# Tuning a nanobody against a bacterial YcgL domain

The target is the bacterial YcgL domain-containing protein IHBHHGIJ_01484: MKRICAVYRSSRTEGMYLYVDHQEDLSRVPEDLLKRFGQPQRSMTLVLNAERKLARADVNKVMAEIAEKGFYLQLPPQPESLNPRVVPEADY

The starting binder is a 116-residue nanobody: EVQLVESGGGLVQPGRSLTLSCAASGFPVSTWLVGWYRQAPGKQRELVAAILQSFETYADSVKGRFTISRDNAKNSIYLQMNSLRPEDTALYYCAAVADNEPEYYWGQGTQVTVSS

The site combines a hydrophobic patch (target Leu33, Phe71, Leu73 and Leu75), a proline-rich loop (Pro76 to Pro79) and charged residues including Arg12, Asp32, Arg36 and Lys61. The nanobody meets it with all three CDR loops and part of its framework. Numbering runs sequentially along each chain, with no antibody scheme.

Every structure and binding outcome here is computed, not measured. Each mutant is built from the best design so far, the incumbent, and compared with it.

1. What does Asp99Leu/Asn100Asp do in CDR3? Binder Asp99 forms a salt bridge with target Arg12 and contacts Arg36, while binder Asn100 only grazes Arg12. Computed binding goes up, and the pair is carried forward. Asp100 takes over the salt bridge, and Leu99 lies against both arginines and makes a backbone hydrogen bond to target Thr13. Shifting the charge along may free position 99 for nonpolar packing, though neither mutation is tested alone.

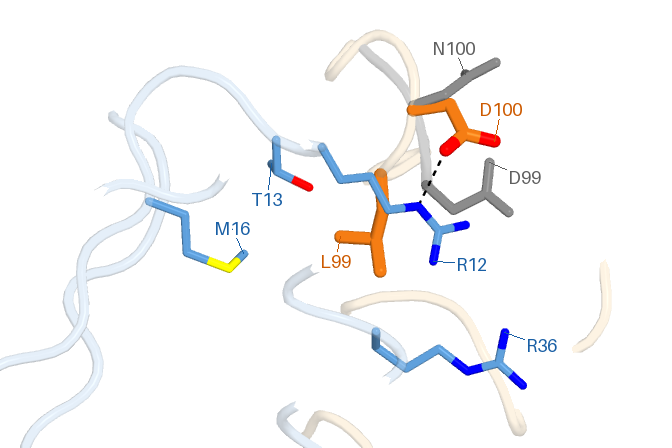
Asp99Leu/Asn100Asp, with old side chains in gray, new ones in orange, and target Arg12, Thr13, Met16 and Arg36 in blue. Throughout, dashed lines are the polar contacts of just the one model drawn; the discussion ignores those that don't recur across predictions.

2. How does Leu52Phe fare in CDR2? Binder Leu52 rests against target Leu33 and Arg36. The mutant ranks far lower and has no reliably modelled pose. A rigid ring may fit this spot less well than leucine's branched chain.

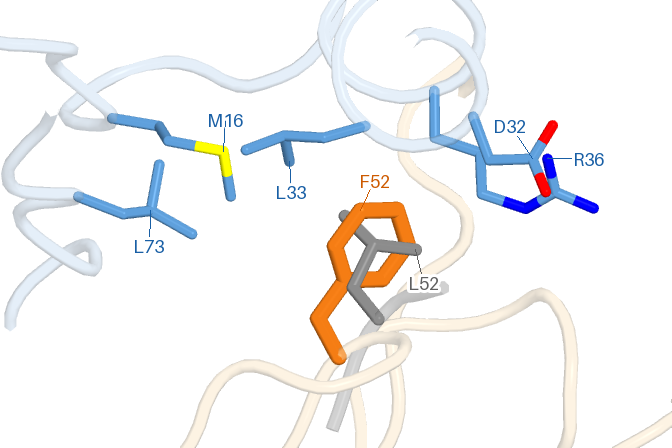
Leu52Phe among target Met16, Asp32, Leu33, Arg36 and Leu73.

3. What about Ser54Tyr, in the same loop? Binder Ser54 hydrogen bonds to target Asp32 through both backbone and side chain. Predicted binding is sharply reduced, and the binder's placement becomes uncertain. Tyrosine keeps a hydroxyl but probably holds it too far out to replace serine's short-range bond.

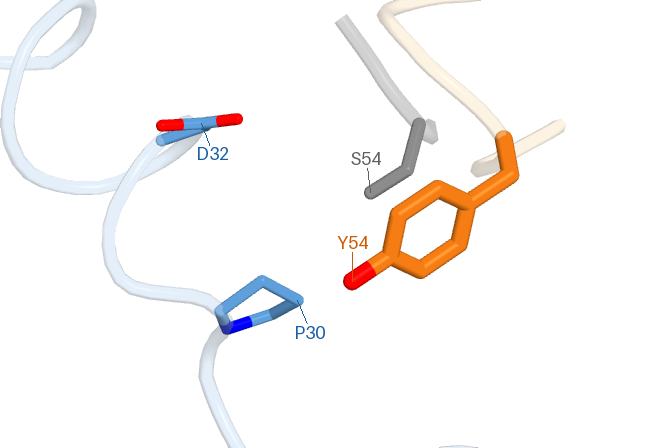
Ser54Tyr beside target Pro30 and Asp32.

4. Does Phe55Trp change the ranking? This CDR2 phenylalanine sits on target Leu33, Phe71 and Leu73. Predicted binding is essentially unchanged, so the incumbent stays. Tryptophan keeps those partners and also reaches target Leu75, which suggests that extra aromatic surface buys little here.

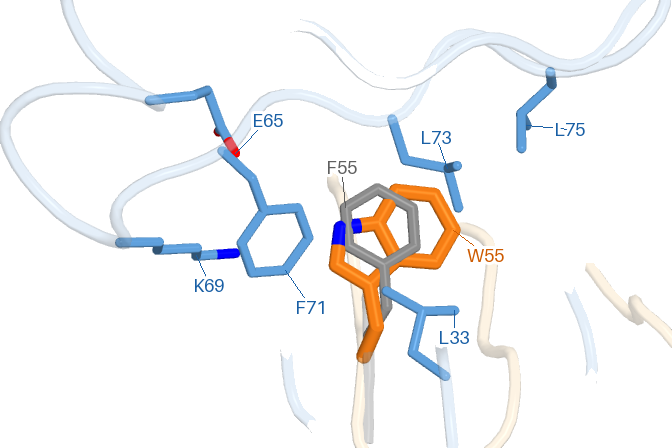
Phe55Trp with target Leu33, Phe71, Leu73 and Leu75.

5. What happens with Leu52Val/Leu99Phe? Binder Leu52 touches target Leu33 and Arg36, while binder Leu99 contacts target Arg12, Thr13 and Arg36. The pair ranks much worse, with no trustworthy structure to inspect. Valine may be too short or phenylalanine too bulky, but their effects cannot be separated.

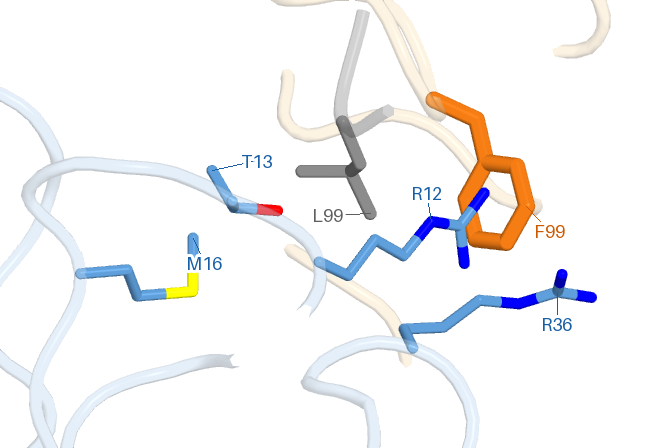
Leu99Phe laid onto the earlier design's pose, near target Arg12, Thr13, Met16 and Arg36.

6. Where does Phe55Ser/Tyr104Lys land? Binder Phe55 covers part of the hydrophobic patch, and Tyr104 in CDR3 lies along target Pro76 to Pro79, hydrogen bonding to the Pro76 backbone. Computed binding drops steeply, and no dependable pose emerges. Both mutations swap a ring for a polar side chain, so either could cost nonpolar packing.

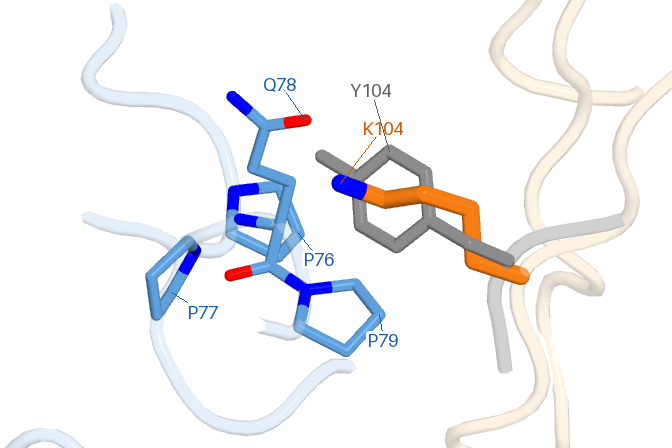
Tyr104Lys laid onto the earlier design's pose, beside target Pro76 to Pro79.

7. And Tyr104His alone? This puts a smaller ring where the binder's tyrosine meets the proline-rich loop. The mutant is predicted to bind far worse and cannot be placed with confidence. Aromatic faces stack well on prolines, and histidine probably offers too little surface and too little reach for the hydrogen bond.

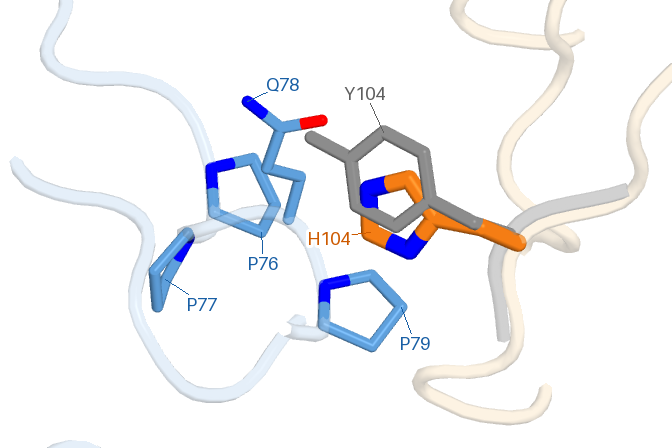
Tyr104His laid onto the earlier design's pose, along target Pro76 to Pro79.

8. What does Phe55Val do? It replaces the binder's ring on target Leu33, Phe71 and Leu73 with a compact aliphatic group. This mutant ranks higher and becomes the incumbent. Val55 keeps target Leu33 and Phe71 and trades Leu73 for Pro30, while binder Leu47 and Leu52 pick up target Leu75 and Met16, respectively. The site tolerates large rings, but a smaller hydrophobe may let its neighbours settle closer.

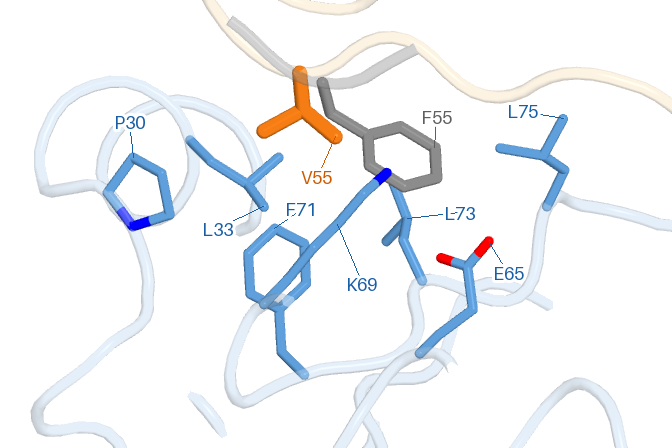
Phe55Val with target Pro30, Leu33, Phe71, Leu73 and Leu75.

9. How does CDR3 respond to Pro102His? Binder Pro102 leans on target Thr13 and Glu14. Computed binding goes down, so proline stays. Histidine gains a hydrogen bond to Glu14, but among other shifts, binder Leu99 and Glu56 lose their backbone bonds to target Thr13 and Lys69. Proline's stiffness may be worth more than the new bond.

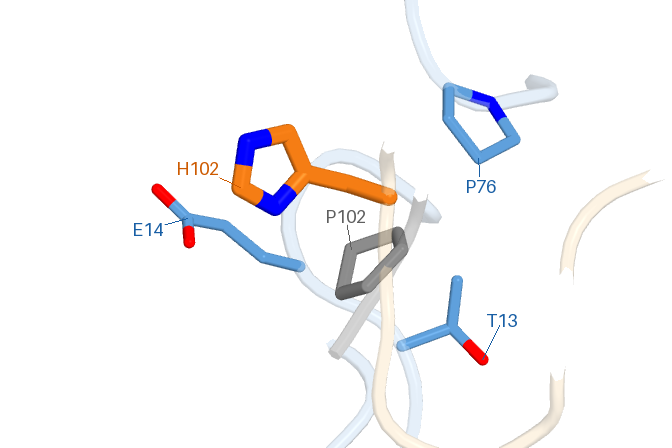
Pro102His near target Thr13, Glu14 and Pro76.

10. What comes of Leu52Trp? Binder Leu52 now nestles among target Met16, Leu33 and Arg36. The mutant ranks far below the incumbent, without a credible bound arrangement. The largest side chain plausibly overfills the space.

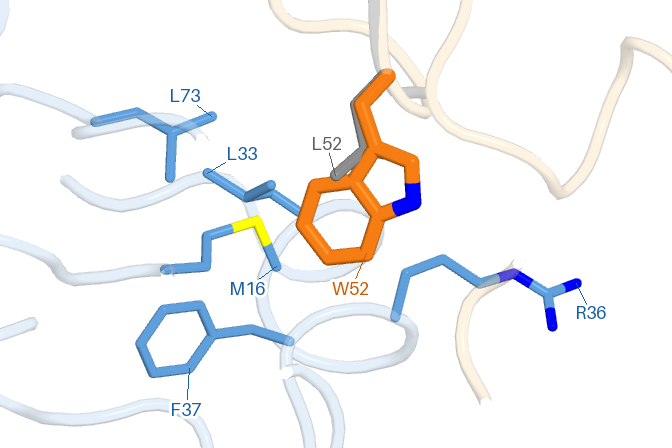
Leu52Trp laid onto the earlier design's pose, among target Met16, Leu33, Arg36, Phe37 and Leu73.

11. How does Leu52Phe fare with Val55 in place? The leucine again starts out against target Met16, Leu33 and Arg36. Predicted binding is greatly reduced, as before. This time there is a pose, and Phe52 keeps the same partners, but binder Leu99 and Asp100 lose their packing against target Arg12, and binder Trp106 leaves target Pro79. Fitting the ring may loosen the interface elsewhere.

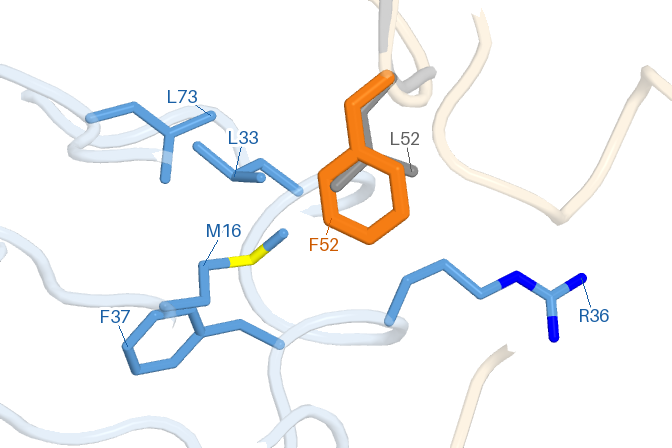
Leu52Phe with target Met16, Leu33, Arg36, Phe37 and Leu73.

12. What is the effect of Ala50Asp? This CDR2 alanine only brushes target Leu75. Computed binding falls a long way, and the pose is unresolved. The likely cost is placing a charge beside a hydrophobic residue, where it may lose water without gaining a partner.

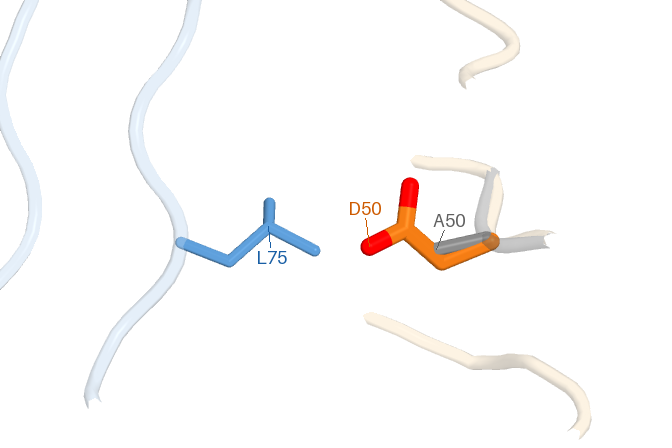
Ala50Asp laid onto the earlier design's pose, next to target Leu75.

13. What about Thr31Asp/Tyr104Leu? Thr31 in CDR1 touches target Arg36, and binder Tyr104 follows the proline-rich loop. The pair ranks far lower and yields no reliable contacts. Losing tyrosine is a reasonable suspect given Tyr104His, but the aspartate's own effect is unknown.

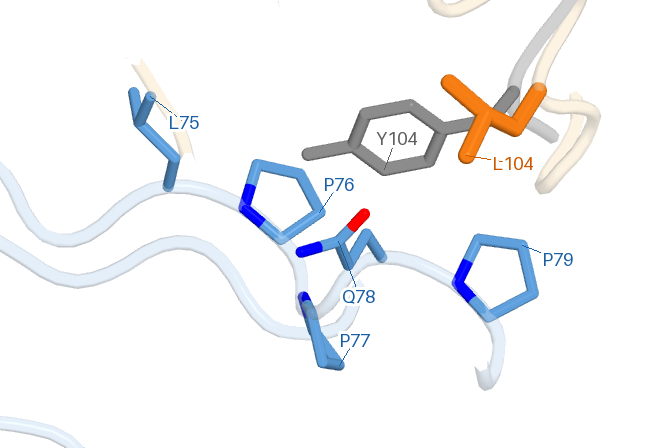
Tyr104Leu laid onto the earlier design's pose, beside target Leu75 to Pro79.

14. How does Leu33Val/Leu52Asp rank? The binder's own Leu33, in CDR1, meets target Leu75 and Pro76, while its Leu52 meets target Met16, Leu33 and Arg36. The mutant is predicted to bind much worse, and its position on the target is unclear. Valine may fall short of its partners, and aspartate may suit a largely nonpolar spot poorly despite the nearby arginine. Either or both could be responsible.

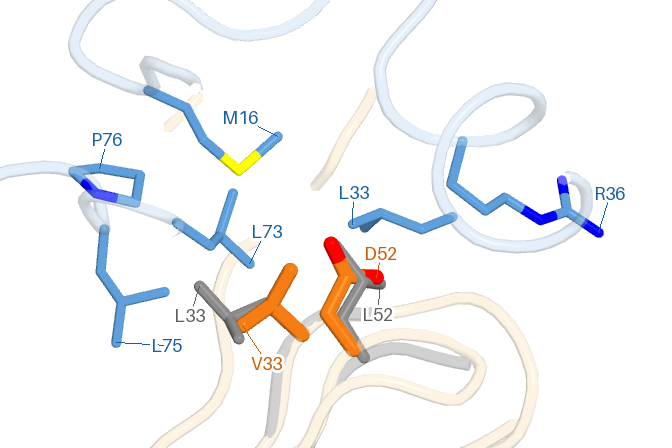
Leu33Val/Leu52Asp laid onto the earlier design's pose, with target Met16, Leu33, Arg36, Leu75 and Pro76.

15. What does Gln53Gly/Glu56Pro do to CDR2? Binder Gln53 lies against target Asp32, Leu33 and Arg36, and binder Glu56 makes a backbone hydrogen bond to target Lys69. Predicted binding is improved, and both mutations join the incumbent. The new residues hardly reach the target, whose Arg36 loses binder Thr31 and gains a backbone bond from binder Ser30. The contacts don't explain the gain, although a change in the loop's preferred shape might.

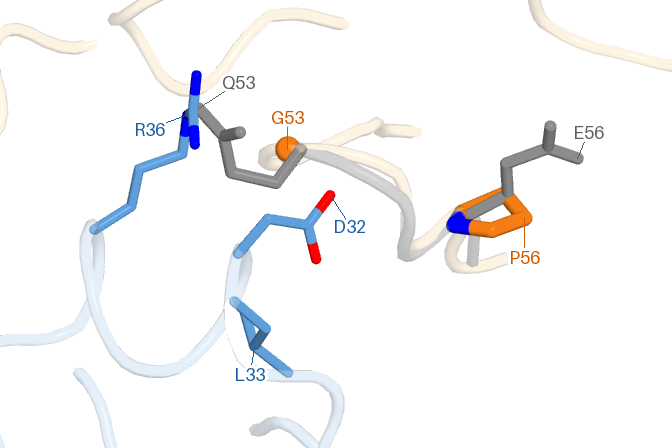
Gln53Gly/Glu56Pro with target Asp32, Leu33 and Arg36.

16. What follows from Gly53Ala? Binder Gly53 makes only glancing contact with target Asp32 and Arg36. The mutant ranks better and is kept. Alanine's methyl rests on Asp32, binder Thr31 returns to Arg36 as the Ser30 bond is lost, and binder Thr57 reaches target Leu75. A methyl may add packing and steady the loop without much bulk.

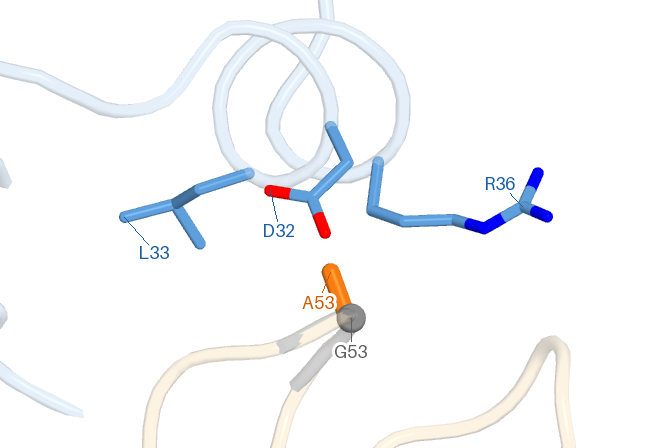
Gly53Ala beside target Asp32, Leu33 and Arg36.

The best design overall is mutant 16, which carries Gln53Ala/Phe55Val/Glu56Pro/Asp99Leu/Asn100Asp relative to the start. It ranks far above the starting nanobody and has a confidently predicted interface.

Its sequence is: EVQLVESGGGLVQPGRSLTLSCAASGFPVSTWLVGWYRQAPGKQRELVAAILASVPTYADSVKGRFTISRDNAKNSIYLQMNSLRPEDTALYYCAAVALDEPEYYWGQGTQVTVSS

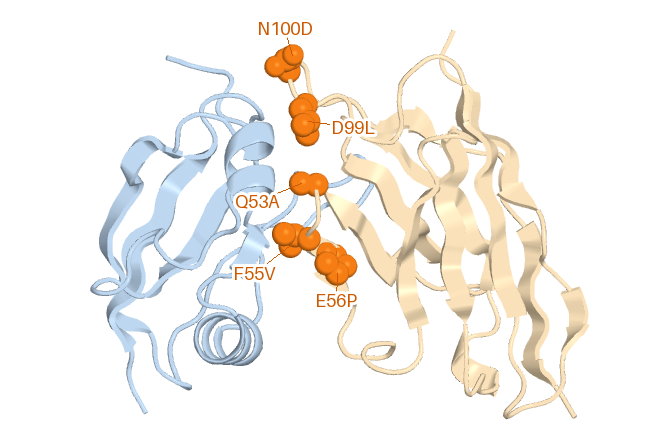
The whole final complex, with the target in pale blue, the binder in pale orange and side chains that differ from the start as orange spheres.

So what does this target want from a binder? In CDR2, the predictions favor modest, well-fitted side chains: leucine at 52 against target Met16, Leu33 and Arg36, alanine at 53 and serine at 54 against target Asp32, and valine at 55 on target Pro30, Leu33 and Phe71. Proline at 56 accompanies them, though its own contribution is untested.

In CDR3, they favor Leu99 with Asp100 around target Arg12, proline at 102, and tyrosine at 104 along the proline-rich loop. The modelled interface also draws on binder Leu33 and Leu47 at target Leu75, binder Tyr37, Arg45 and Trp106 at target Gln78, and salt bridges from binder Asp60 and Lys63 to target Lys61 and Glu68.

The predictions argue against aromatic rings at binder position 52, tyrosine at 54, aspartate at 50, and histidine at 102 or 104. At this site, a side chain that fits appears to matter more than one that adds bulk.